Interviewer: The target is a DUF4376 domain-containing protein from Rhizobium: MTQTFARVADGLVIEVVTLPDGVDIAESYHVDLAETFFSCDATVQQGYAYDGKKFTSPVAPEITMADLVAYAAAKRFAVETGGIFVGGFSISTDRASQSLIIGAYNYVQANPDVTVKFKTAAGFVNLTAAQIMTVANAVGAHVQAAFAAESEIIAKISDGTINAPADIDAASWPANS

The starting antibody Fv, numbered sequentially along each chain: VH: EVQLVESGGGLIQPGGSLRLSCAASGFTFSSNFMSWVRQAPGKGLEWVSVIADDGTTKYADSVKGRFTISRDNSKNTLYLQMSSLRAEDTAVYYCARLRWSDENYWGQGTMVTVSS VL: DIQMTQSPFTLSASVGDRVTITCRASQSIGYLVNWYQQKPGKAPKLLIYAATSLQSGVPSRFSGSESGTDFTLTISSLQPEDFATYYCQQLLNFSLTFGQGTKVEIK

Computed backbone of the complex, before any changes:
């Protein structure tokens, strides 16, 4: 048979230990530490709250305004970098792909008669300068729409209109298709 | 040689269901966006639905909730499941690979007639 | 959805005439436009892709141009075989909408 003890700091269970029946907690720990252990049943786990009488399982932390802002930024990044469909092709919009498209845009502006090999999921395609500029503008528009949506959501977080992650997910984000 | 061959058209009563198929050959089917386009008798072309290579789909508002586009890449086949059919769905249905490039392909179409 | 407003709906012309068909997009779409020719009882045939690029095998009398949201198909000298209906199509996004079509009738 064993006994179970919870070590409590600031109203929280930070450790759970078991001892053989008949073993005193003071025999197993220094007196200063032993005073922080309380007898409990075997269901008590690290993270439980203790009010001096009962152990209760943790309640989820309240979501702060800062948490919602961080969630909105993460959602914007996923949408920004999630790709778009242009002209019957899948176009990558990750940050590296955004940089390469800007480079191609600058190149074809200086070299309007060039054909650029452009990598798609379906293989390489040859794109004219006009086609490259159109793709770059579509990518830029997608990225700006993602940031515009984030900006609006942050304003709604500030005024309390948005108060949960689900409200952020349901917002009018630009499509990745 | 690229071929797109539609089948499964016919006469159906309003409220009925029908499944169209499109057999594809001569290109790598699994890597391509595929579309259904319809044309009512004497009318213009109307885009119906598209399915991307990753399975993402989109539908025209006129068919949303009633039609389902799908693909079987192992059989190189595109499908359109039509349900709750209406008289205004009467059209020739084309299977197509539509691109902003020179490799744009159309089937010959299959006729769907919705009439009592 | 992006709307493609095509004009005229019907056009009568003589052999040798210069014919101009216009599509206007409801928003900026860049060069993401195709032009198709369709003859009765046939599937559409690609004429122009990416607004200005001539499809292989299409006669050089066909050309496409772009100015902002206005797209133009031009037949420089109409031939008897050009009697058909012409459609524009936008490909900017996943909704691949068509113009209503222009029927070209030979006088």
């Amino acid at each position: 048979m064993t006994q179970t003890f919870a070590r409590v700091a600031d109203g929280l269970v930070i450790e759970v230990v078991t001892l053989p029946d008949g073993v005193d907690i003071a025999e197993s720990y220094h007196v200063d530490l032993a005073e922080t252990f309380f007898s409990c049943d075997a269901t008590v786990q690290q993270g439980y709250a203790y009010d001096g009488k009962k152990f209760t399982s943790p309640v989820a932390p309240e979501i702060t305004m800062a948490d919602l802002v961080a969630y909105a930024a993460a959602k914007r990044f996923a949408v920004e970098t999630g790709g778009i469909f242009v002209g019957g092709f899948s176009i990558s919009t990750d940050r590296a792909s955004q940089s390469l498209i800007i480079g191609a845009y600058n190149y074809v502006q200086a070299n309007p008669d060039v054909t650029v090999k452009f990598k798609t999921a379906a293989g390489f395609v040859n794109l004219t300068a006009a086609q490259i500029m159109t793709v770059a503008n579509a990518v830029g528009a997608h990225v700006q729409a993602a940031f515009a949506a984030e900006s609006e959501i942050i304003a709604k977080i500030s005024d309390g209109t948005i108060n949960a992650p689900a409200d952020i997910d349901a917002a009018s984000w630009p499509a990745n298709s | 040689e690229v071929q797109l061959v539609e089948s499964g058209g016919g006469l159906i009563q309003p409220g009925g269901s029908l499944r169209l198929s499109c057999a594809a050959s001569g290109f790598t089917f699994s890597s391509n966006f595929m579309s259904w386009v319809r044309q009512a008798p004497g009318k213009g072309l109307e885009w119906v639905s598209v399915i991307a290579d990753d399975g993402t789909t989109k539908y025209a508002d006129s068919v949303k909730g009633r039609f389902t586009i799908s693909r079987d890449n192992s059989k190189n086949t595109l499908y359109l499941q039509m349900s709750s059919l209406r008289a205004e769905d009467t059209a020739v249905y084309y299977c197509a690979r539509l691109r902003w490039s020179d490799e744009n392909y159309w089937g010959q179409g299959t006729m769907v007639t919705v009439s009592s | 959805d992006i709307q493609m407003t095509q004009s005229p709906f019907t056009l009568s012309a003589s052999v040798g005439d210069r014919v101009t068909i216009t599509c206007r997009a409801s928003q900026s779409i860049g060069y993401l436009v195709n032009w198709y020719q369709q003859k009765p009882g046939k599937a559409p045939k690609l004429l122009i892709y990416a607004a200005t690029s001539l499809q292989s095998g299409v006669p050089s009398r066909f050309s496409g141009s772009e100015s902002g949201t206005d797209f133009t198909l031009t037949i420089s000298s109409l031939q008897p075989e050009d009697f058909a209906t012409y459609y524009c199509q936008q490909l900017l996004n996943f909704s691949l909408t068509f113009g209503q079509g222009t029927k070209v009738e030979i006088k």

Designer: Every structure and binding outcome here is computed, not measured.

Interviewer: The first mutant takes heavy-chain threonine 56 to aspartate, heavy-chain leucine 98 to methionine and light-chain tyrosine 31 to proline. The start has no reliable placement, so their contacts are unknown. Worth it?

Designer: Probably not; binding is predicted to fall. The mutant doesn't dock convincingly either, leaving the cause unclear.

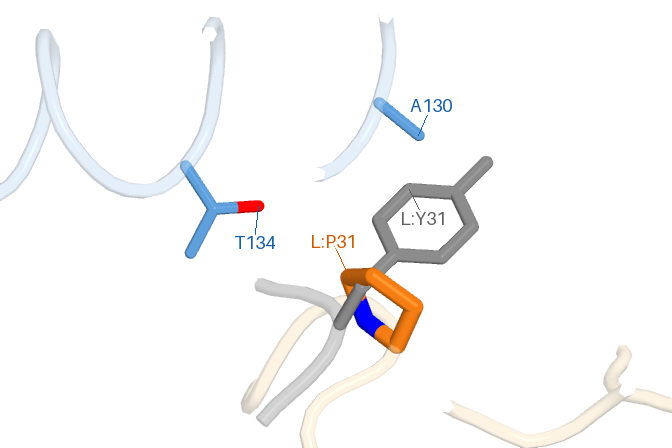
Light-chain tyrosine 31 to proline near target Ala130 and Thr134, with the old side chain gray, the new orange and the target blue. These views use one predicted model apiece and draw its polar contacts as dashes; the text counts only contacts that most of the models share.

Interviewer: Do heavy-chain serine 31 to glutamate and light-chain leucine 32 to isoleucine, in the CDR1 loops, gain affinity?

Designer: No, predicted affinity drops, again without a trustworthy structure to explain it.

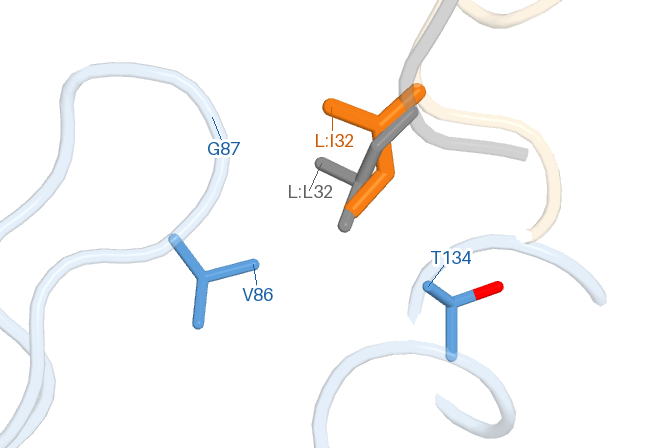
Light-chain leucine 32 to isoleucine near target Val86, Gly87 and Thr134.

Interviewer: In the CDR3 loops, I'm tempted to skip heavy-chain tryptophan 100 to phenylalanine with light-chain leucine 92 to tyrosine and phenylalanine 94 to glutamate. Would I miss a better binder?

Designer: Yes, predicted binding improves, making this the baseline. A definite pose emerges: heavy-chain Phe100 rests against target Gly87, Phe89, Gln131 and Thr134, hydrogen-bonding through its backbone to Gly87 and Gln131. Light-chain Glu94 meets target Phe85 and Ser177, while Tyr92 grazes Phe85. No single edit can take the credit.

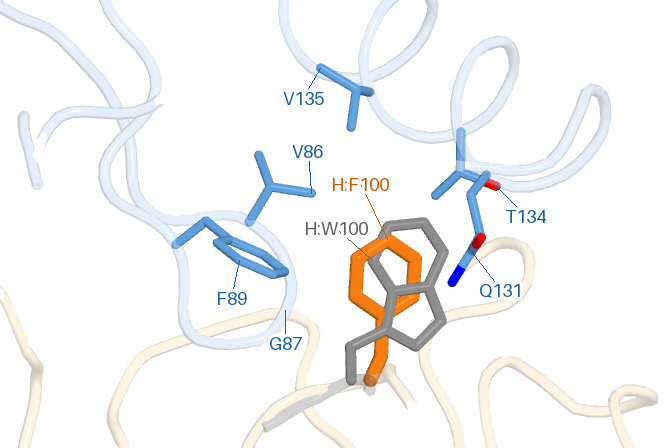
Heavy-chain tryptophan 100 to phenylalanine amid target Gly87, Phe89, Gln131 and Thr134.

Interviewer: Heavy-chain Arg99 lies against target Gly88 and Phe89; light-chain Asn93 brushes target Phe85. Would arginine 99 to threonine with asparagine 93 to threonine destabilise the complex?

Designer: No, it is predicted to be stabilised, and both carry forward. Those contacts persist, while heavy-chain Ser31 and Arg97 gain hydrogen bonds to the backbones of target Ala121 and Gly88, respectively. Shedding the long arginine may let neighbours settle closer.

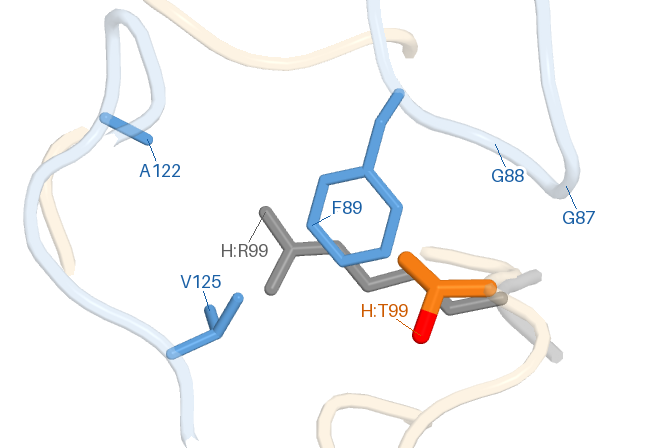
Heavy-chain arginine 99 to threonine beside target Gly88 and Phe89.

Interviewer: Heavy-chain Thr28 skims target Ala122, and light-chain Leu96 leans on target Phe85. Are threonine 28 to glutamate and leucine 96 to histidine worthwhile?

Designer: Probably not; predicted binding falls sharply and the pose becomes uncertain. Polar histidine may suit that phenyl ring less than leucine does, though the glutamate could be responsible.

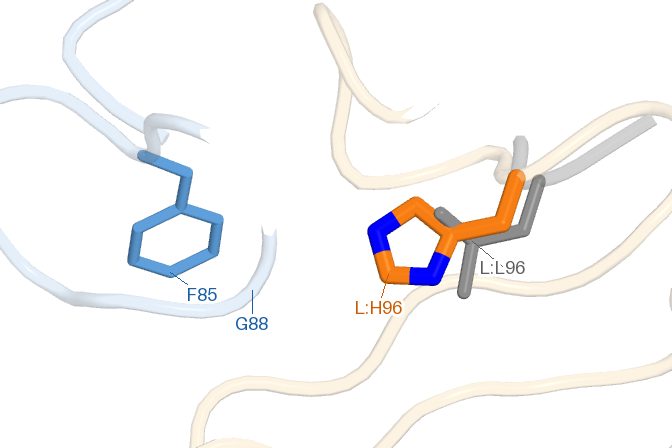
Light-chain leucine 96 to histidine near target Phe85 and Gly88.

Interviewer: Heavy-chain Phe33 covers target Phe85, Phe89 and Ser90, while heavy-chain Asp53 just reaches target Ser90 and Ala121. Do phenylalanine 33 to tyrosine and aspartate 53 to arginine raise affinity?

Designer: No, predicted affinity is about unchanged, so the baseline stays. Tyr33 keeps the same partners and Arg53 lies against Ala121. Either aromatic ring seems adequate at 33.

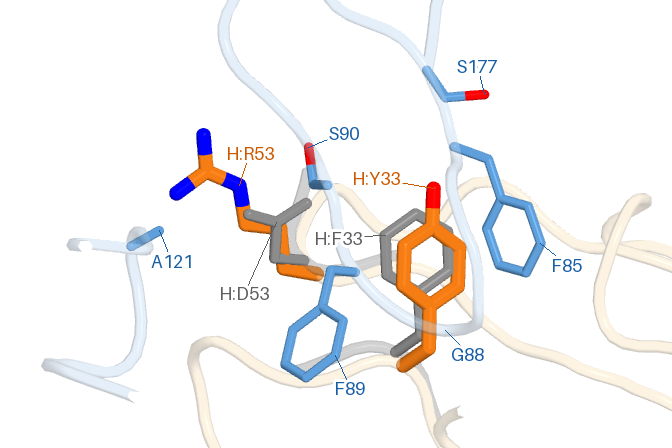
Heavy-chain phenylalanine 33 to tyrosine and aspartate 53 to arginine near target Phe85, Phe89, Ser90 and Ala121.

Interviewer: Heavy-chain Arg97 hydrogen-bonds to target Gly88, and light-chain Thr93 grazes target Phe85. Would dropping arginine 97 to tyrosine with threonine 93 to valine cost me a better binder?

Designer: No, drop it; predicted binding declines steeply, with no dependable pose. Tyrosine may be unable to reproduce arginine's bond to the target backbone, but the valine isn't cleared.

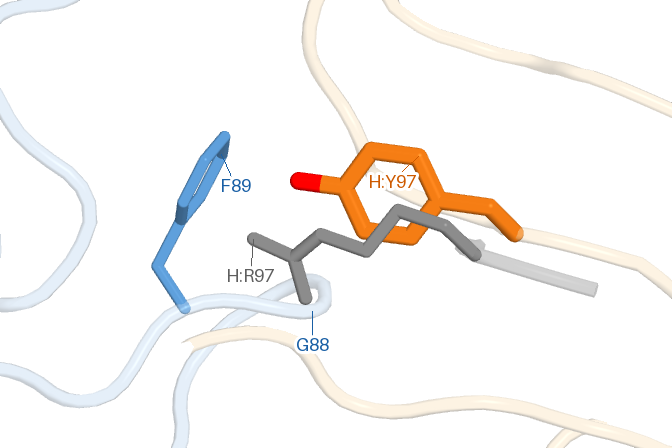
Heavy-chain arginine 97 to tyrosine near target Gly88 and Phe89.

Interviewer: Light-chain Thr52, in CDR2, makes no lasting contact. Would threonine 52 to isoleucine destabilise the complex?

Designer: No, predicted stability stays about level, and the edit isn't kept. Isoleucine only brushes target Ala130, probably burying too little surface to matter.

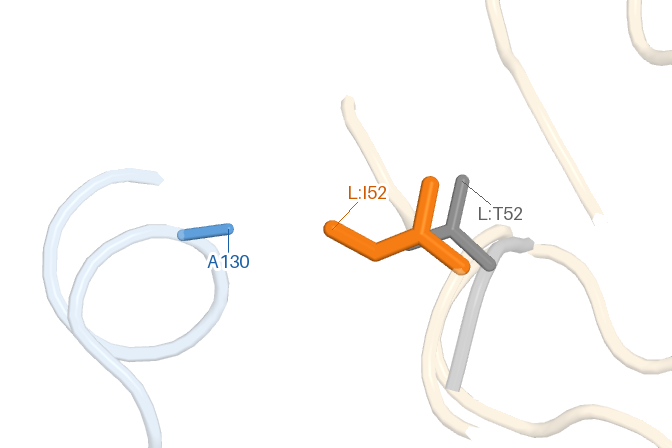
Light-chain threonine 52 to isoleucine near target Ala130.

Interviewer: Heavy-chain Ser101 sits against target Phe89, while neighbouring Asp102 has no steady partner. Serine 101 to threonine plus aspartate 102 to proline: worth it?

Designer: Probably, yes. A gain is predicted, and both join the baseline. Thr101 stays on Phe89 and heavy-chain Phe100 reaches target Leu127, though heavy-chain Ser31 stops resting on target Ala121. Pro102 stays off the target, so any contribution is probably indirect, perhaps by stiffening the loop.

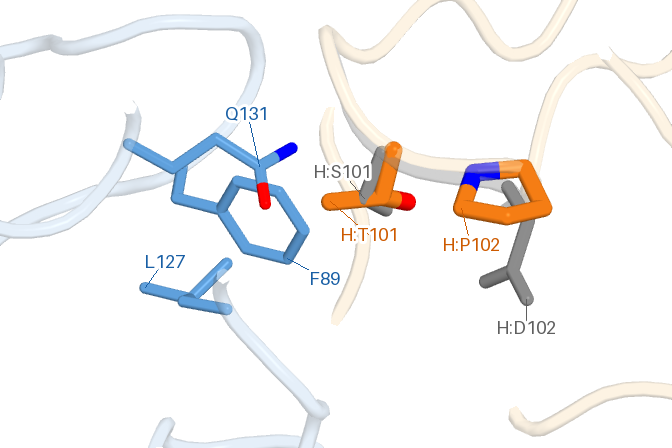
Heavy-chain serine 101 to threonine and aspartate 102 to proline near target Phe89, Leu127 and Gln131.

Interviewer: Heavy-chain Leu98 skims target Gly87 and Gly88, Thr99 meets target Phe89, and Phe100 nestles among target Gly87, Phe89, Leu127, Gln131 and Val135. Do leucine 98 to arginine, threonine 99 to glutamine and phenylalanine 100 to tryptophan gain affinity?

Designer: No, predicted affinity drops heavily and the placement turns unreliable. Three larger side chains may overcrowd the loop, or the new charge may sit badly.

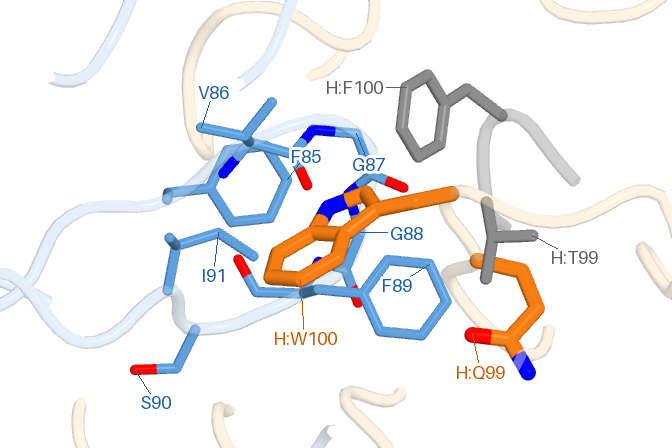
Heavy-chain phenylalanine 100 to tryptophan and threonine 99 to glutamine, overlaid on the baseline pose beside target Phe85 through Ile91.

Interviewer: What about heavy-chain phenylalanine 100 to tryptophan alone, in that same pocket? Would skipping it mean missing a better binder?

Designer: Yes, keep it; it is predicted to bind better and becomes the baseline. Trp100 retains the backbone hydrogen bonds, trading target Leu127 for Val86 and Thr134. Its broader ring probably fills the space between strand and helix better. That implicates the edits at 98 or 99 in the previous loss, and suggests the earlier gain with phenylalanine owed more to its light-chain companions.

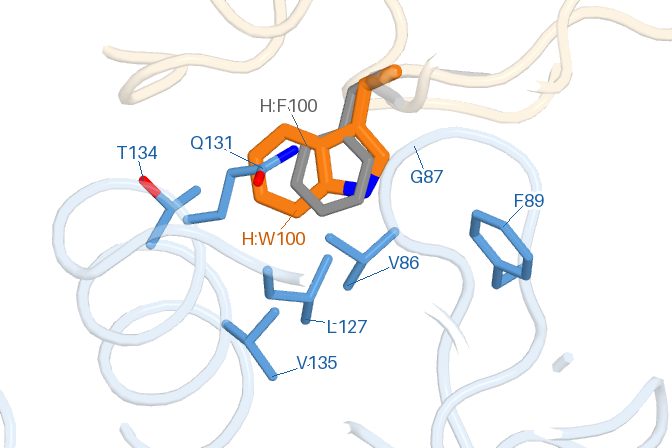
Heavy-chain phenylalanine 100 to tryptophan amid target Val86, Gly87, Phe89, Gln131, Thr134 and Val135.

Interviewer: Light-chain Leu32 contacts target Val86 and Thr134; light-chain Glu94 touches target Phe85 and hydrogen-bonds to Ser177. Would leucine 32 to alanine with glutamate 94 to glycine destabilise the complex?

Designer: No, predicted stability is similar, so the baseline stands. Ala32 only grazes Thr134, and Gly94 bonds to Ser177 backbone to backbone. Light-chain residues 94 and 96 both leave Phe85, but heavy-chain Ala52 reaches it and heavy-chain Asp53 bonds to target Ser90, perhaps compensating.

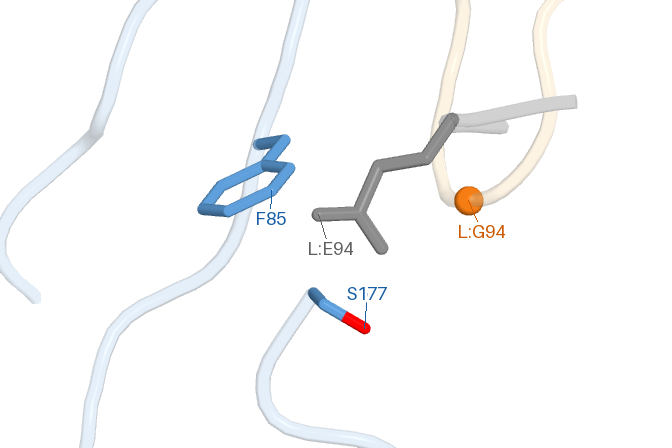
Light-chain glutamate 94 to glycine near target Phe85 and Ser177.

Interviewer: Now pair light-chain leucine 32 to alanine with heavy-chain alanine 52 to serine, where the baseline has no steady contact. Worth it?

Designer: Probably, yes; binding is predicted to rise, and both are kept. Ser52 finds no partner and Ala32 again just brushes target Thr134, but light-chain Tyr92 now rests on Thr134 and Ala138. Trimming the leucine may give it room, although that didn't happen alongside Gly94, so serine may matter too.

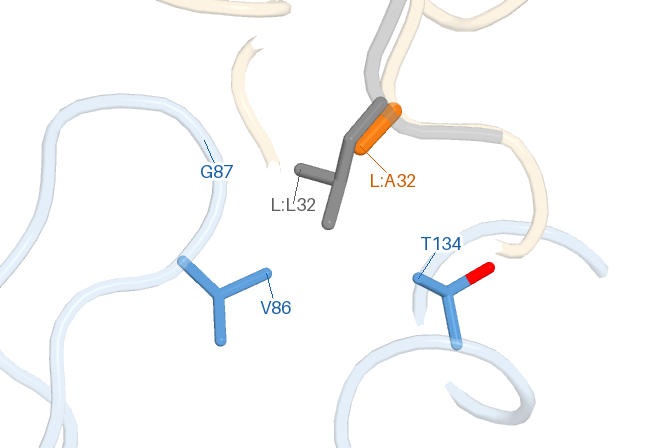
Light-chain leucine 32 to alanine near target Val86, Gly87 and Thr134.

Interviewer: Light-chain Leu91 lies on target Gly87, their backbones hydrogen-bonded, and Thr93 still skims target Phe85. Do leucine 91 to asparagine and threonine 93 to tyrosine improve affinity?

Designer: No, predicted affinity falls. Asn91 keeps its contacts and adds a bond to target Gly88, while Tyr93 still only skims Phe85. The contacts don't explain the loss; burying a polar amide may cost more than its bond repays.

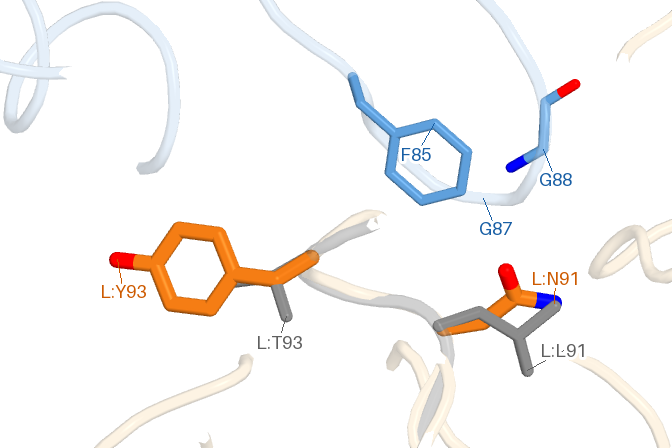
Light-chain leucine 91 to asparagine and threonine 93 to tyrosine near target Phe85, Gly87 and Gly88.

Interviewer: Light-chain Tyr31 touches target Ala130 and bonds through its backbone to Thr134, which Ala32 brushes. If I drop tyrosine 31 to tryptophan with alanine 32 to glutamine, do I miss anything?

Designer: No, predicted binding declines sharply. Trp31 touches both residues but loses the hydrogen bond, and Gln32 merely grazes target Val86, Gly87 and Thr134. Heavy-chain Trp100 loses target Phe89 and Thr134, and light-chain Ala50 loses target Gln131. The combined bulk may wedge the interface open.

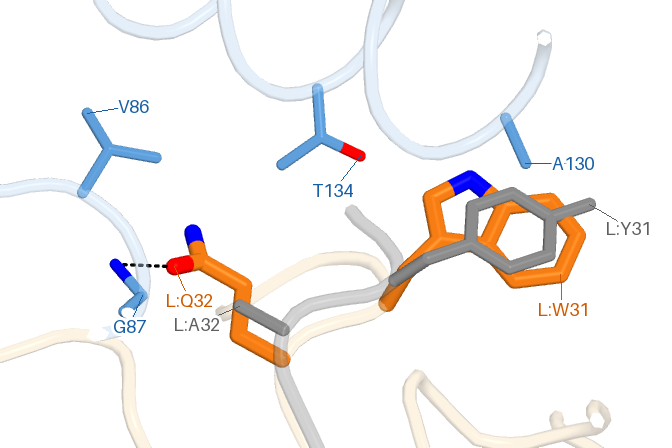
Light-chain tyrosine 31 to tryptophan and alanine 32 to glutamine near target Val86, Gly87, Ala130 and Thr134.

Interviewer: Which design comes out best?

Designer: The current baseline, confidently placed and predicted to bind far better than the start. It carries heavy-chain Ser52, Thr99, Thr101 and Pro102, with Trp100 restored, and light-chain Ala32, Tyr92, Thr93 and Glu94: VH: EVQLVESGGGLIQPGGSLRLSCAASGFTFSSNFMSWVRQAPGKGLEWVSVISDDGTTKYADSVKGRFTISRDNSKNTLYLQMSSLRAEDTAVYYCARLTWTPENYWGQGTMVTVSS VL: DIQMTQSPFTLSASVGDRVTITCRASQSIGYAVNWYQQKPGKAPKLLIYAATSLQSGVPSRFSGSESGTDFTLTISSLQPEDFATYYCQQLYTESLTFGQGTKVEIK

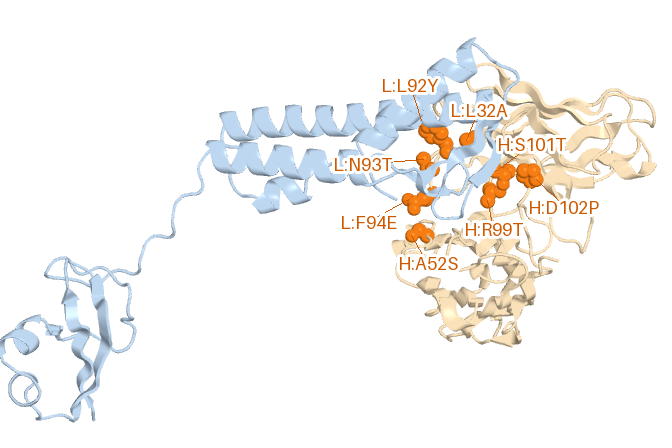
The final complex, target pale blue and binder pale orange, with side chains that differ from the start as orange spheres.

Interviewer: What does this target want from a binder?

Designer: The predictions favor covering its Phe85 to Ser90 stretch and the helix face from Ala130 to Ala138. Heavy-chain 100 bridges them, preferably as tryptophan, and both it and light-chain Leu91 bond backbone to backbone with target Gly87. The target's Phe85 and Phe89 suit an aromatic ring at heavy-chain 33, compact threonines at heavy-chain 99 and 101, and leucine at light-chain 96. Its helix suits light-chain tyrosines at 31 and 92, with a small residue at 32.

Though these warnings come from combined edits, the predictions argue against replacing heavy-chain Arg97, putting long polar side chains at heavy-chain 98 and 99, making light-chain 91 or 96 polar, or enlarging light-chain 31 and 32 together.